# Recognition of cytochrome c oxidase subunit 6B2 by a helical minibinder

A tyrosine stood out in the site on cytochrome c oxidase subunit 6B2. It sat on a helix beside a second tyrosine, with a proline nearby and a rim of arginines and lysines beyond. A minibinder of 94 residues was modelled against this surface. Every structure and outcome here came from computation rather than experiment.

Target sequence: MLDVEAQEPPKGKWSTPPFDPRFPSQNQIRNCYQNFLDYHRCLKTRTRRGKSTQPCEYYFRVYHSLCPISWVESWNEQIKNGIFAGKI

Starting binder: SALEEWLAEMLGYNKEIAEDAEEFVEEYKNGEVEDEEEKEDLLDMLGMLESTLSFAENEVIKAKKVKSKDLKKEAKDILKRLKKLIKEREKMAQ

In silico complex, binder last:
Amino acid sequence: MLDVEAQEPPKGKWSTPPFDPRFPSQNQIRNCYQNFLDYHRCLKTRTRRGKSTQPCEYYFRVYHSLCPISWVESWNEQIKNGIFAGKI
Amino acid sequence: SALEEWLAEMLGYNKEIAEDAEEFVEEYKNGEVEDEEEKEDLLDMLGMLESTLSFAENEVIKAKKVKSKDLKKEAKDILKRLKKLIKEREKMAQ
Repeated sequence: MLDVEAQEPPKGKWSTPPFDPRFPSQNQIRNCYQNFLDYHRCLKTRTRRGKSTQPCEYYFRVYHSLCPISWVESWNEQIKNGIFAGKI
Repeated sequence: SALEEWLAEMLGYNKEIAEDAEEFVEEYKNGEVEDEEEKEDLLDMLGMLESTLSFAENEVIKAKKVKSKDLKKEAKDILKRLKKLIKEREKMAQ
């Protein structure tokens, strides 16, 4: 379980995940996954429009705060191998 | 302060996302979105805004703790713009 009681983060490094009514407190696995998807969709759409991907950092910080690292590593490997199931 | 620096950074990210989404919606309304792949990209972009909306709601709350009137106003403005964009997505789904 992620420790969301952390103090205000150091400058620019990470953020406490905001409340999202789609994912009440007992559904943080789905919250983690949604932010992982949104990060990659942000990268795709920003890149295709010739925009900086810097704003996608917000999603990155959120899902790294919510998701176990082993899940992130597995999902990243699936993307690399072309077998990731989520719509990106 | 550290909170004001964080807030300025995060609002900047949200603003850039909202501005691009507003530009893309205007392109769509002007008949400039040329094919199905481009329409899908617009829908994907607008779909991400549910998460961005949650971020913006959090920033309005955090902005209550800072003295900067500009940051408070910017947080509220960005939230309003995102709500309008989500309504545009709903129209496109009809």

That tyrosine, target Y58, touched M10, Y13 and N14 on the binder's first helix and F55 and E59 on its second. Acidic residues on both helices paired with the basic rim. Each variant was made from the best design so far, and its mutations were carried forward only if it improved on that design.

## The second helix, opposite target D38 and Y59

Against the target, the Y13H+S51R variant was predicted to perform worse than the starting design. The smaller histidine ring kept target P55, E57 and Y58 but lost Q54. Binder S51 had hydrogen-bonded to target R22 and D38; arginine instead bonded to Q34 and formed a salt bridge with D38, at the price of approaching the like-charged R41. Binder E16 also lost target R46. Repulsion may have contributed, but neither mutation was isolated.

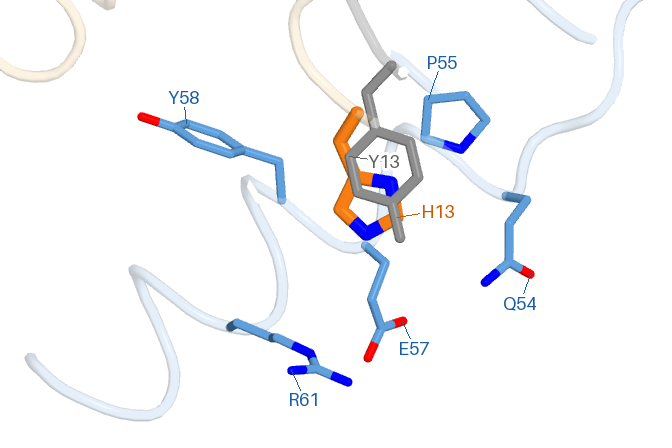
Y13H beside target Q54, P55, E57, Y58 and R61, with the old side chain gray, the new one orange and target residues blue. The close-ups each come from a single predicted structure, whose polar contacts are dashed; the text follows the consensus of the predictions, so the two can differ.

E5D+S51P+K62F gave a far poorer predicted binder, with no reliable placement on the target. Of these positions, only S51 had made steady contact. Proline removed its hydroxyl and may also have distorted the second helix.

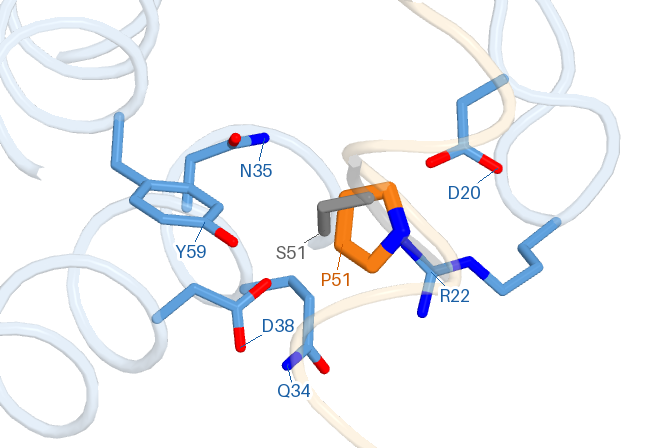
S51P laid onto the earlier pose, near target R22, D38 and Y59.

When M48Y+K91E was applied, computed binding went up. Binder M48 had rested against target D38, R41 and C42, with a backbone hydrogen bond to Y59. Tyrosine preserved these contacts and added packing against Y59, while binder E37 and D44 settled against target R48 and R41, respectively. Position 91, on the third helix, made no steady contact, so the broader side chain at 48 was the likelier, though unproven, cause. Both mutations were kept.

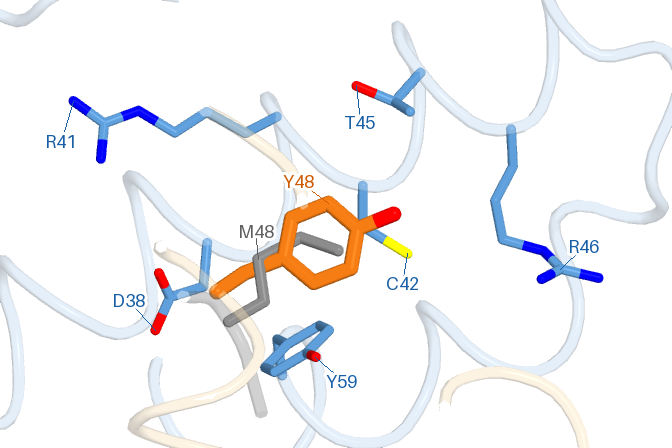
M48Y among target D38, R41, C42 and Y59.

Introduced into this new best design, Y48M+S51T+T52P produced a large predicted loss in binding, and no dependable pose emerged. It withdrew the new ring, branched the side chain at 51 and removed the T52 hydroxyl that had bonded to target Y59. These effects could not be separated.

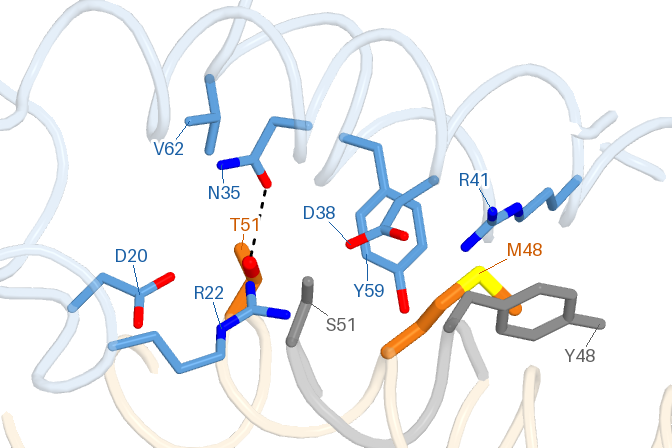
Y48M and S51T near target R22, D38, R41 and Y59.

With M45F, modelled binding went down sharply. Methionine had only grazed target T45, whereas phenylalanine lay against it. However, binder E37, E40 and D44 lost their packing against target R48, K87 and R41, respectively, suggesting that the rigid ring unsettled the neighboring stretch of helix.

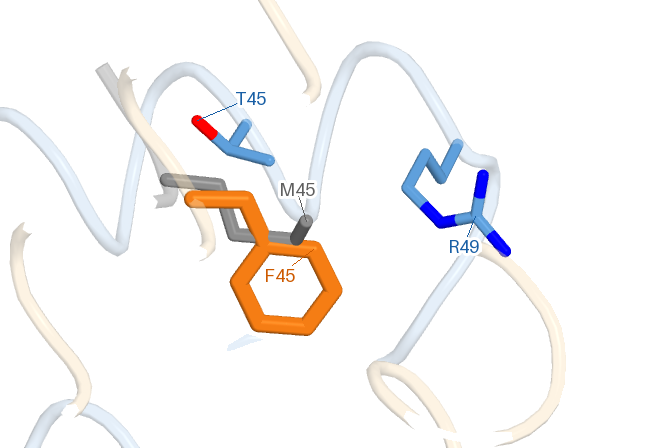
M45F beside target T45 and R49.

The S51L variant was predicted to perform far worse than the best design so far, and its position on the target was uncertain. Leucine could not replace serine's hydrogen bonds to target R22 and D38, and was probably too bulky as well. A preference for a small polar residue fitted the earlier variants containing arginine, proline and threonine here, although even threonine's extra methyl may have been unwelcome.

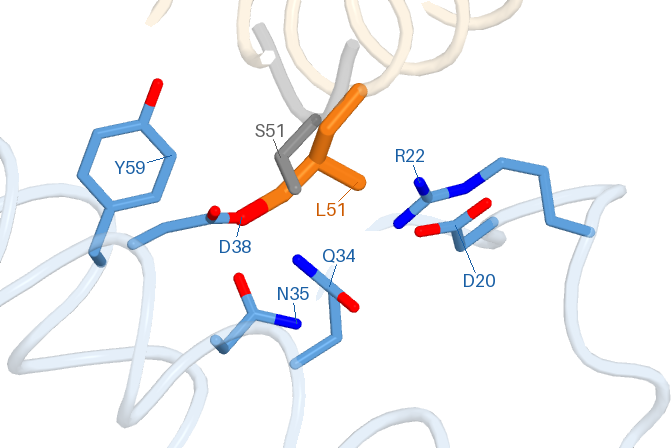
S51L near target R22, N35, D38 and Y59.

T52E+S54Q+K62R made a much poorer binder in the prediction, without a settled pose. Binder T52 and S54 had hydrogen-bonded to target Y59 and D20, respectively, while K62 had no steady partner. Longer side chains may have overshot those bonds, and glutamate would have been costly to bury beside a tyrosine ring.

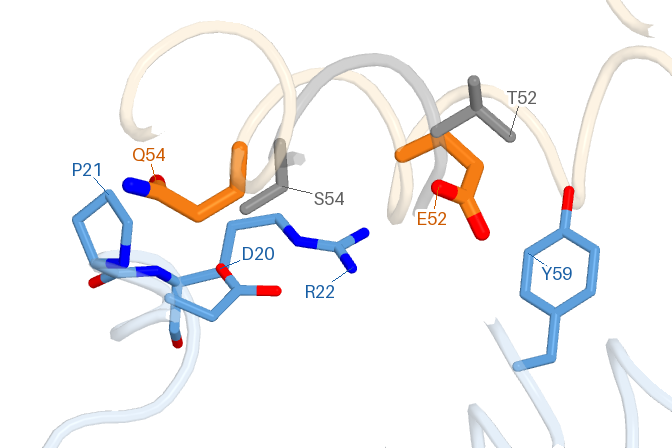
S54Q and T52E laid onto the earlier pose, near target D20, R22 and Y59.

## The surface around target P55

When E16A+D41G was applied, expected binding fell steeply and the complex could not be modelled with confidence. Binder E16 had touched target P55 and paired with R46, while binder D41 had formed salt bridges with target K44 and R48. Removing both carboxylates probably weakened attraction to the rim, and glycine may have loosened the helix.

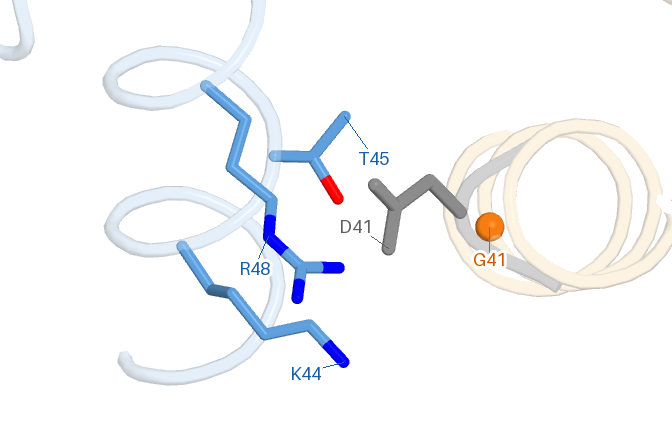
D41G laid onto the earlier pose, near target K44, T45 and R48.

Introducing M10P+I17L produced a large loss in computed binding. Proline still touched target Y58, but leucine lost the contact that isoleucine had made with target P55. Binder Y13 slipped off target E57, and packing at the rim thinned, although binder M45 gained target T45. Proline strain in the first helix and the altered branching at 17 were both plausible causes.

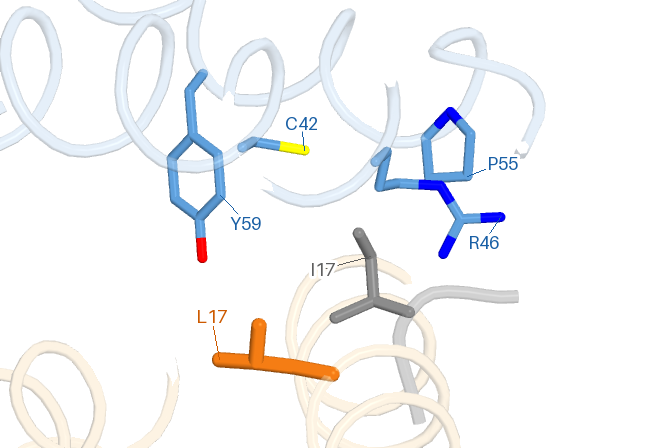
I17L near target C42, R46, P55 and Y59.

With Y13F, predicted binding went up, and the mutation was kept. Phenylalanine covered target Q54, P55, E57 and Y58 just as tyrosine had, while binder D41 lost its salt bridge to target K44. The contacts therefore did not explain the gain. Possibly a ring without a hydroxyl was easier to bury.

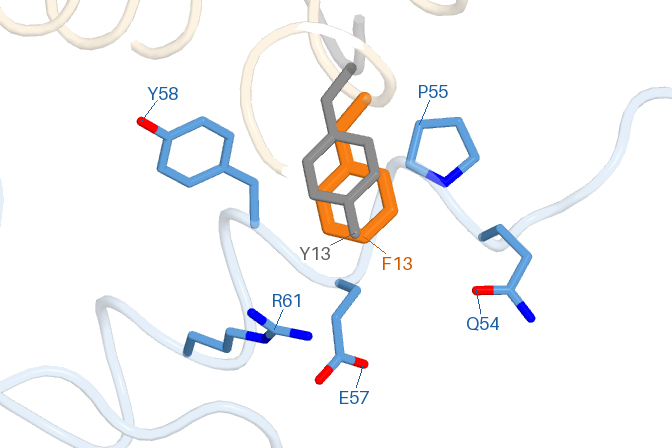
Y13F against target Q54, P55, E57 and Y58.

The M92I variant performed worse in the model than the best design so far. Neither residue at this third-helix position made steady contact with the target. Binder I17 and M45 gained packing against target Y59 and T45, respectively, while binder D44 lost target R41. These mixed changes offered no clear explanation.

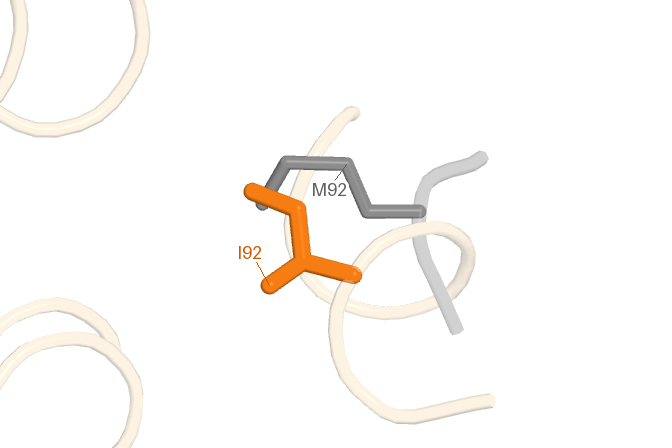
M92I with the old binder laid onto the new pose and no target residue close enough to draw.

F13N+E27L+F55L yielded a far weaker predicted binder. Asparagine retained only target P55 from the patch that F13 had covered, and L27 gave up the salt bridge to target R49. At 55, leucine held target Y58 and Y59 but no longer reached P18 or V62. Reduced aromatic coverage and the lost charge pair may both have mattered.

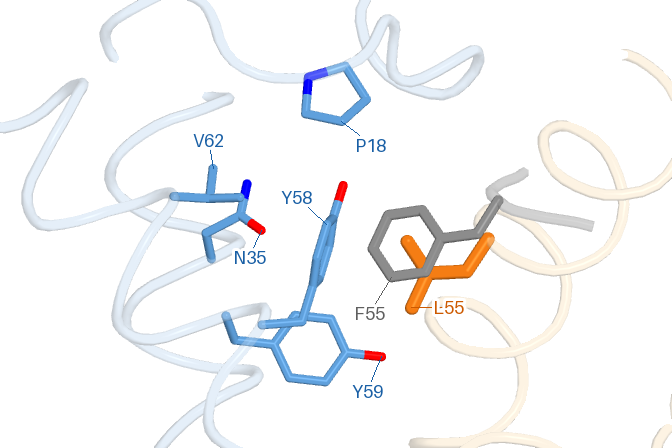
F55L near target P18, Y58, Y59 and V62.

## The basic rim

When E9L+E23L+N58Y was applied, modelled binding dropped greatly, leaving no trustworthy pose. The binder's glutamates had formed salt bridges with target R61 and K51, respectively, which leucine could not do. Binder N58 had rested on target P18, where tyrosine may have been too large.

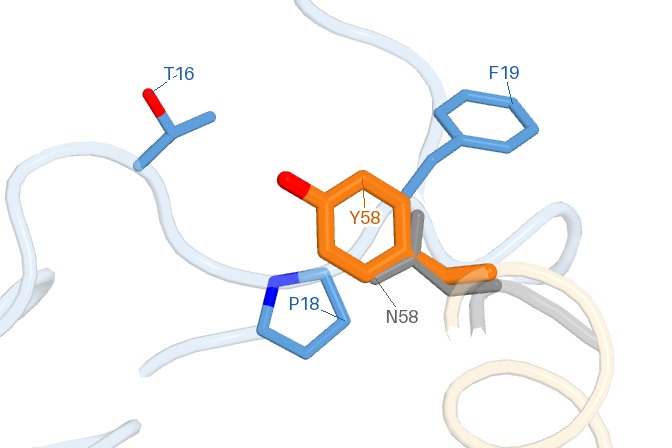
N58Y laid onto the earlier pose, near target T16, P18 and F19.

Introduced into the best design so far, E9Q+D41K produced a large predicted loss, again with an uncertain placement. Glutamine neutralized the partner of target R61, and lysine put a positive charge where aspartate had paired with target R48. The result was consistent with a rim that preferred acidic partners.

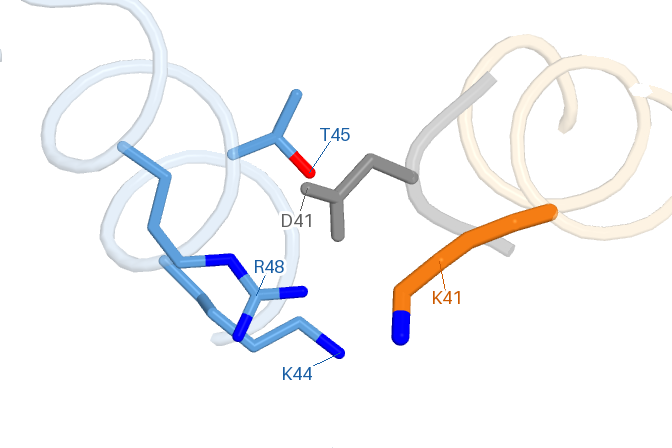
D41K laid onto the earlier pose, near target K44, T45 and R48.

## From target T45 to the paired tyrosines

With M45F, now in the design carrying F13, computed binding went down sharply. The ring again met target T45, but binder E40 lost both its packing and its salt bridge with target K87, and the backbone hydrogen bond between binder E16 and target R46 disappeared. As before, closer local contact came with losses at the rim.

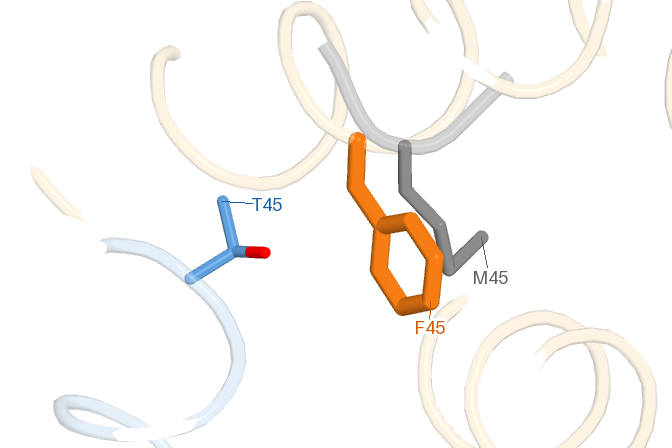
M45F beside target T45.

Against the target, the M45F+Y48I+T52P variant was predicted to perform better than the best design so far, and all its mutations were kept. Binder F45 lay against target T45, I48 preserved the tyrosine's contacts, and P52 exchanged a hydrogen bond to target Y59 for packing against both Y58 and Y59. Binder M10 and F13 also reached target R61, and binder I17 reached target Y59, although some rim contacts were lost.

M45F had fared badly alone, as had the earlier combination containing T52P. Perhaps the smaller residue at 48 made room for F45 while proline adjusted the helix against the tyrosines, but the gain could be assigned only to the combination.

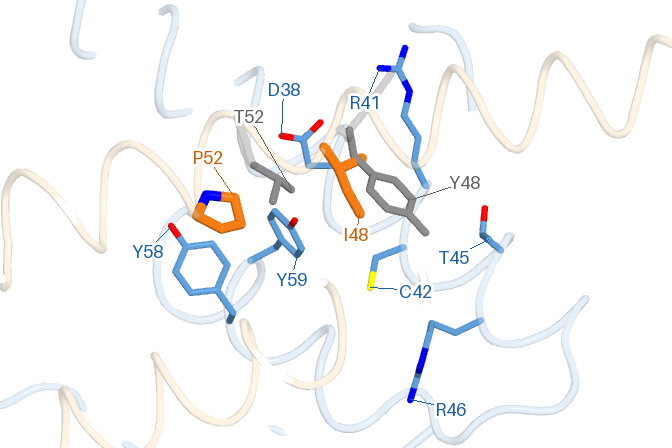
Y48I and T52P near target D38, R41, C42, Y58 and Y59.

E37R+E40D+P52K gave a much poorer predicted binder that could not be reliably positioned. Lysine put a long, charged chain where proline had fitted against the target's tyrosines. Arginine risked repulsion from target R48, which E37 had only brushed, and the shorter aspartate may have fallen short of the salt bridge with target K87.

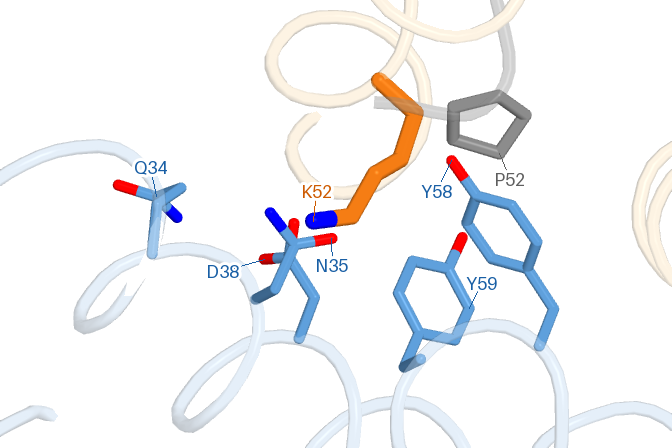
P52K laid onto the earlier pose, near target D38, Y58 and Y59.

When M10F+F13L+E27A was applied, expected binding fell a long way. Binder F10 kept target Y58 but lost R61. Binder L13 kept target P55 and Y58 but lost Q54, E57 and R61, suggesting that leucine could not cover this patch as a flat ring did. Alanine also removed the salt bridge to target R49, so no single cause was established.

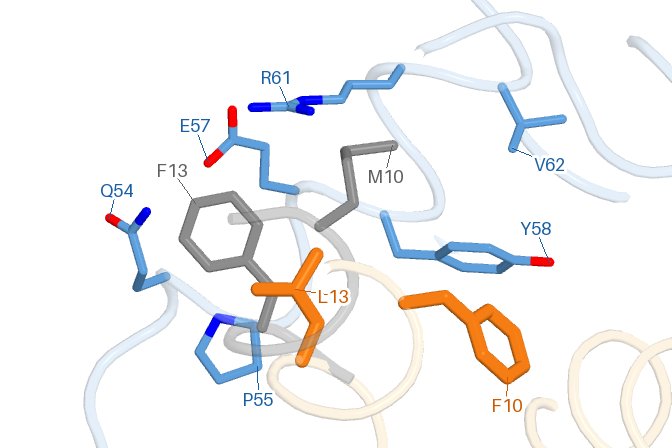
F13L and M10F near target Q54, P55, E57, Y58 and R61.

Introducing K76R produced essentially no change in predicted binding, and it was not kept. The exchange preserved the charge at a third-helix position that had no steady target contact before or after.

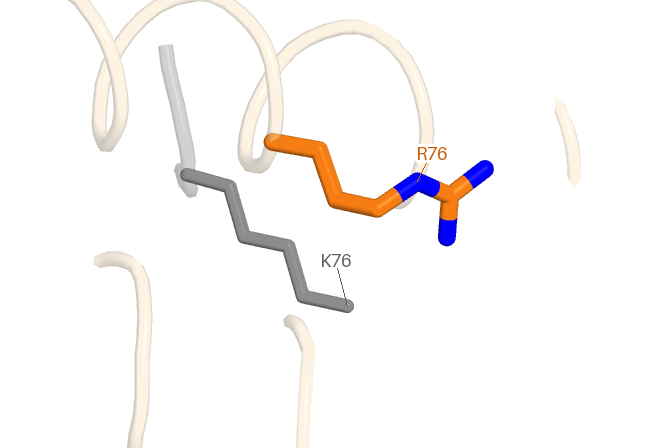
K76R, with no target residue close enough to draw.

## The interface as a whole

The best design overall carried Y13F+M45F+M48I+T52P+K91E and was predicted to bind far better than the starting design, with a confidently modelled interface.

Final binder: SALEEWLAEMLGFNKEIAEDAEEFVEEYKNGEVEDEEEKEDLLDFLGILESPLSFAENEVIKAKKVKSKDLKKEAKDILKRLKKLIKEREEMAQ

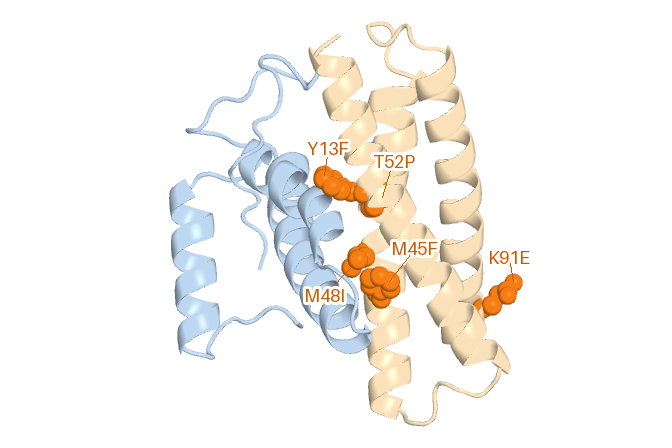
The final complex, with the target pale blue, the binder pale orange and side chains that differ from the start as orange spheres.

The predictions favored a largely nonpolar cover over target P55, Y58 and Y59, supplied by binder M10, F13, I17, P52 and F55. Phenylalanine was the best residue tried at 13. Binder F45 and I48 extended that cover to target T45 and C42, but F45 was favored only together with I48 and P52. In the final model, binder W6, F55 and E59 also met target W14.

Binder position 51 favored a small hydrogen-bonding serine, whose final partners were target N35 and Y58. Around this center, the predictions favored acidic side chains: binder E9, D20, E23 and E27 facing target R61, R46, K51 and R49, and binder E40, D41 and D44 facing the group of target K44, R48 and K87.

The clearest things to avoid were leucine at binder position 51 and phenylalanine at 45 on its own. On the less direct evidence of combined mutations, the predictions also disfavored a charge at 52, smaller nonaromatic residues at 13 and 55, and neutralizing or reversing the acids that faced the target's basic rim.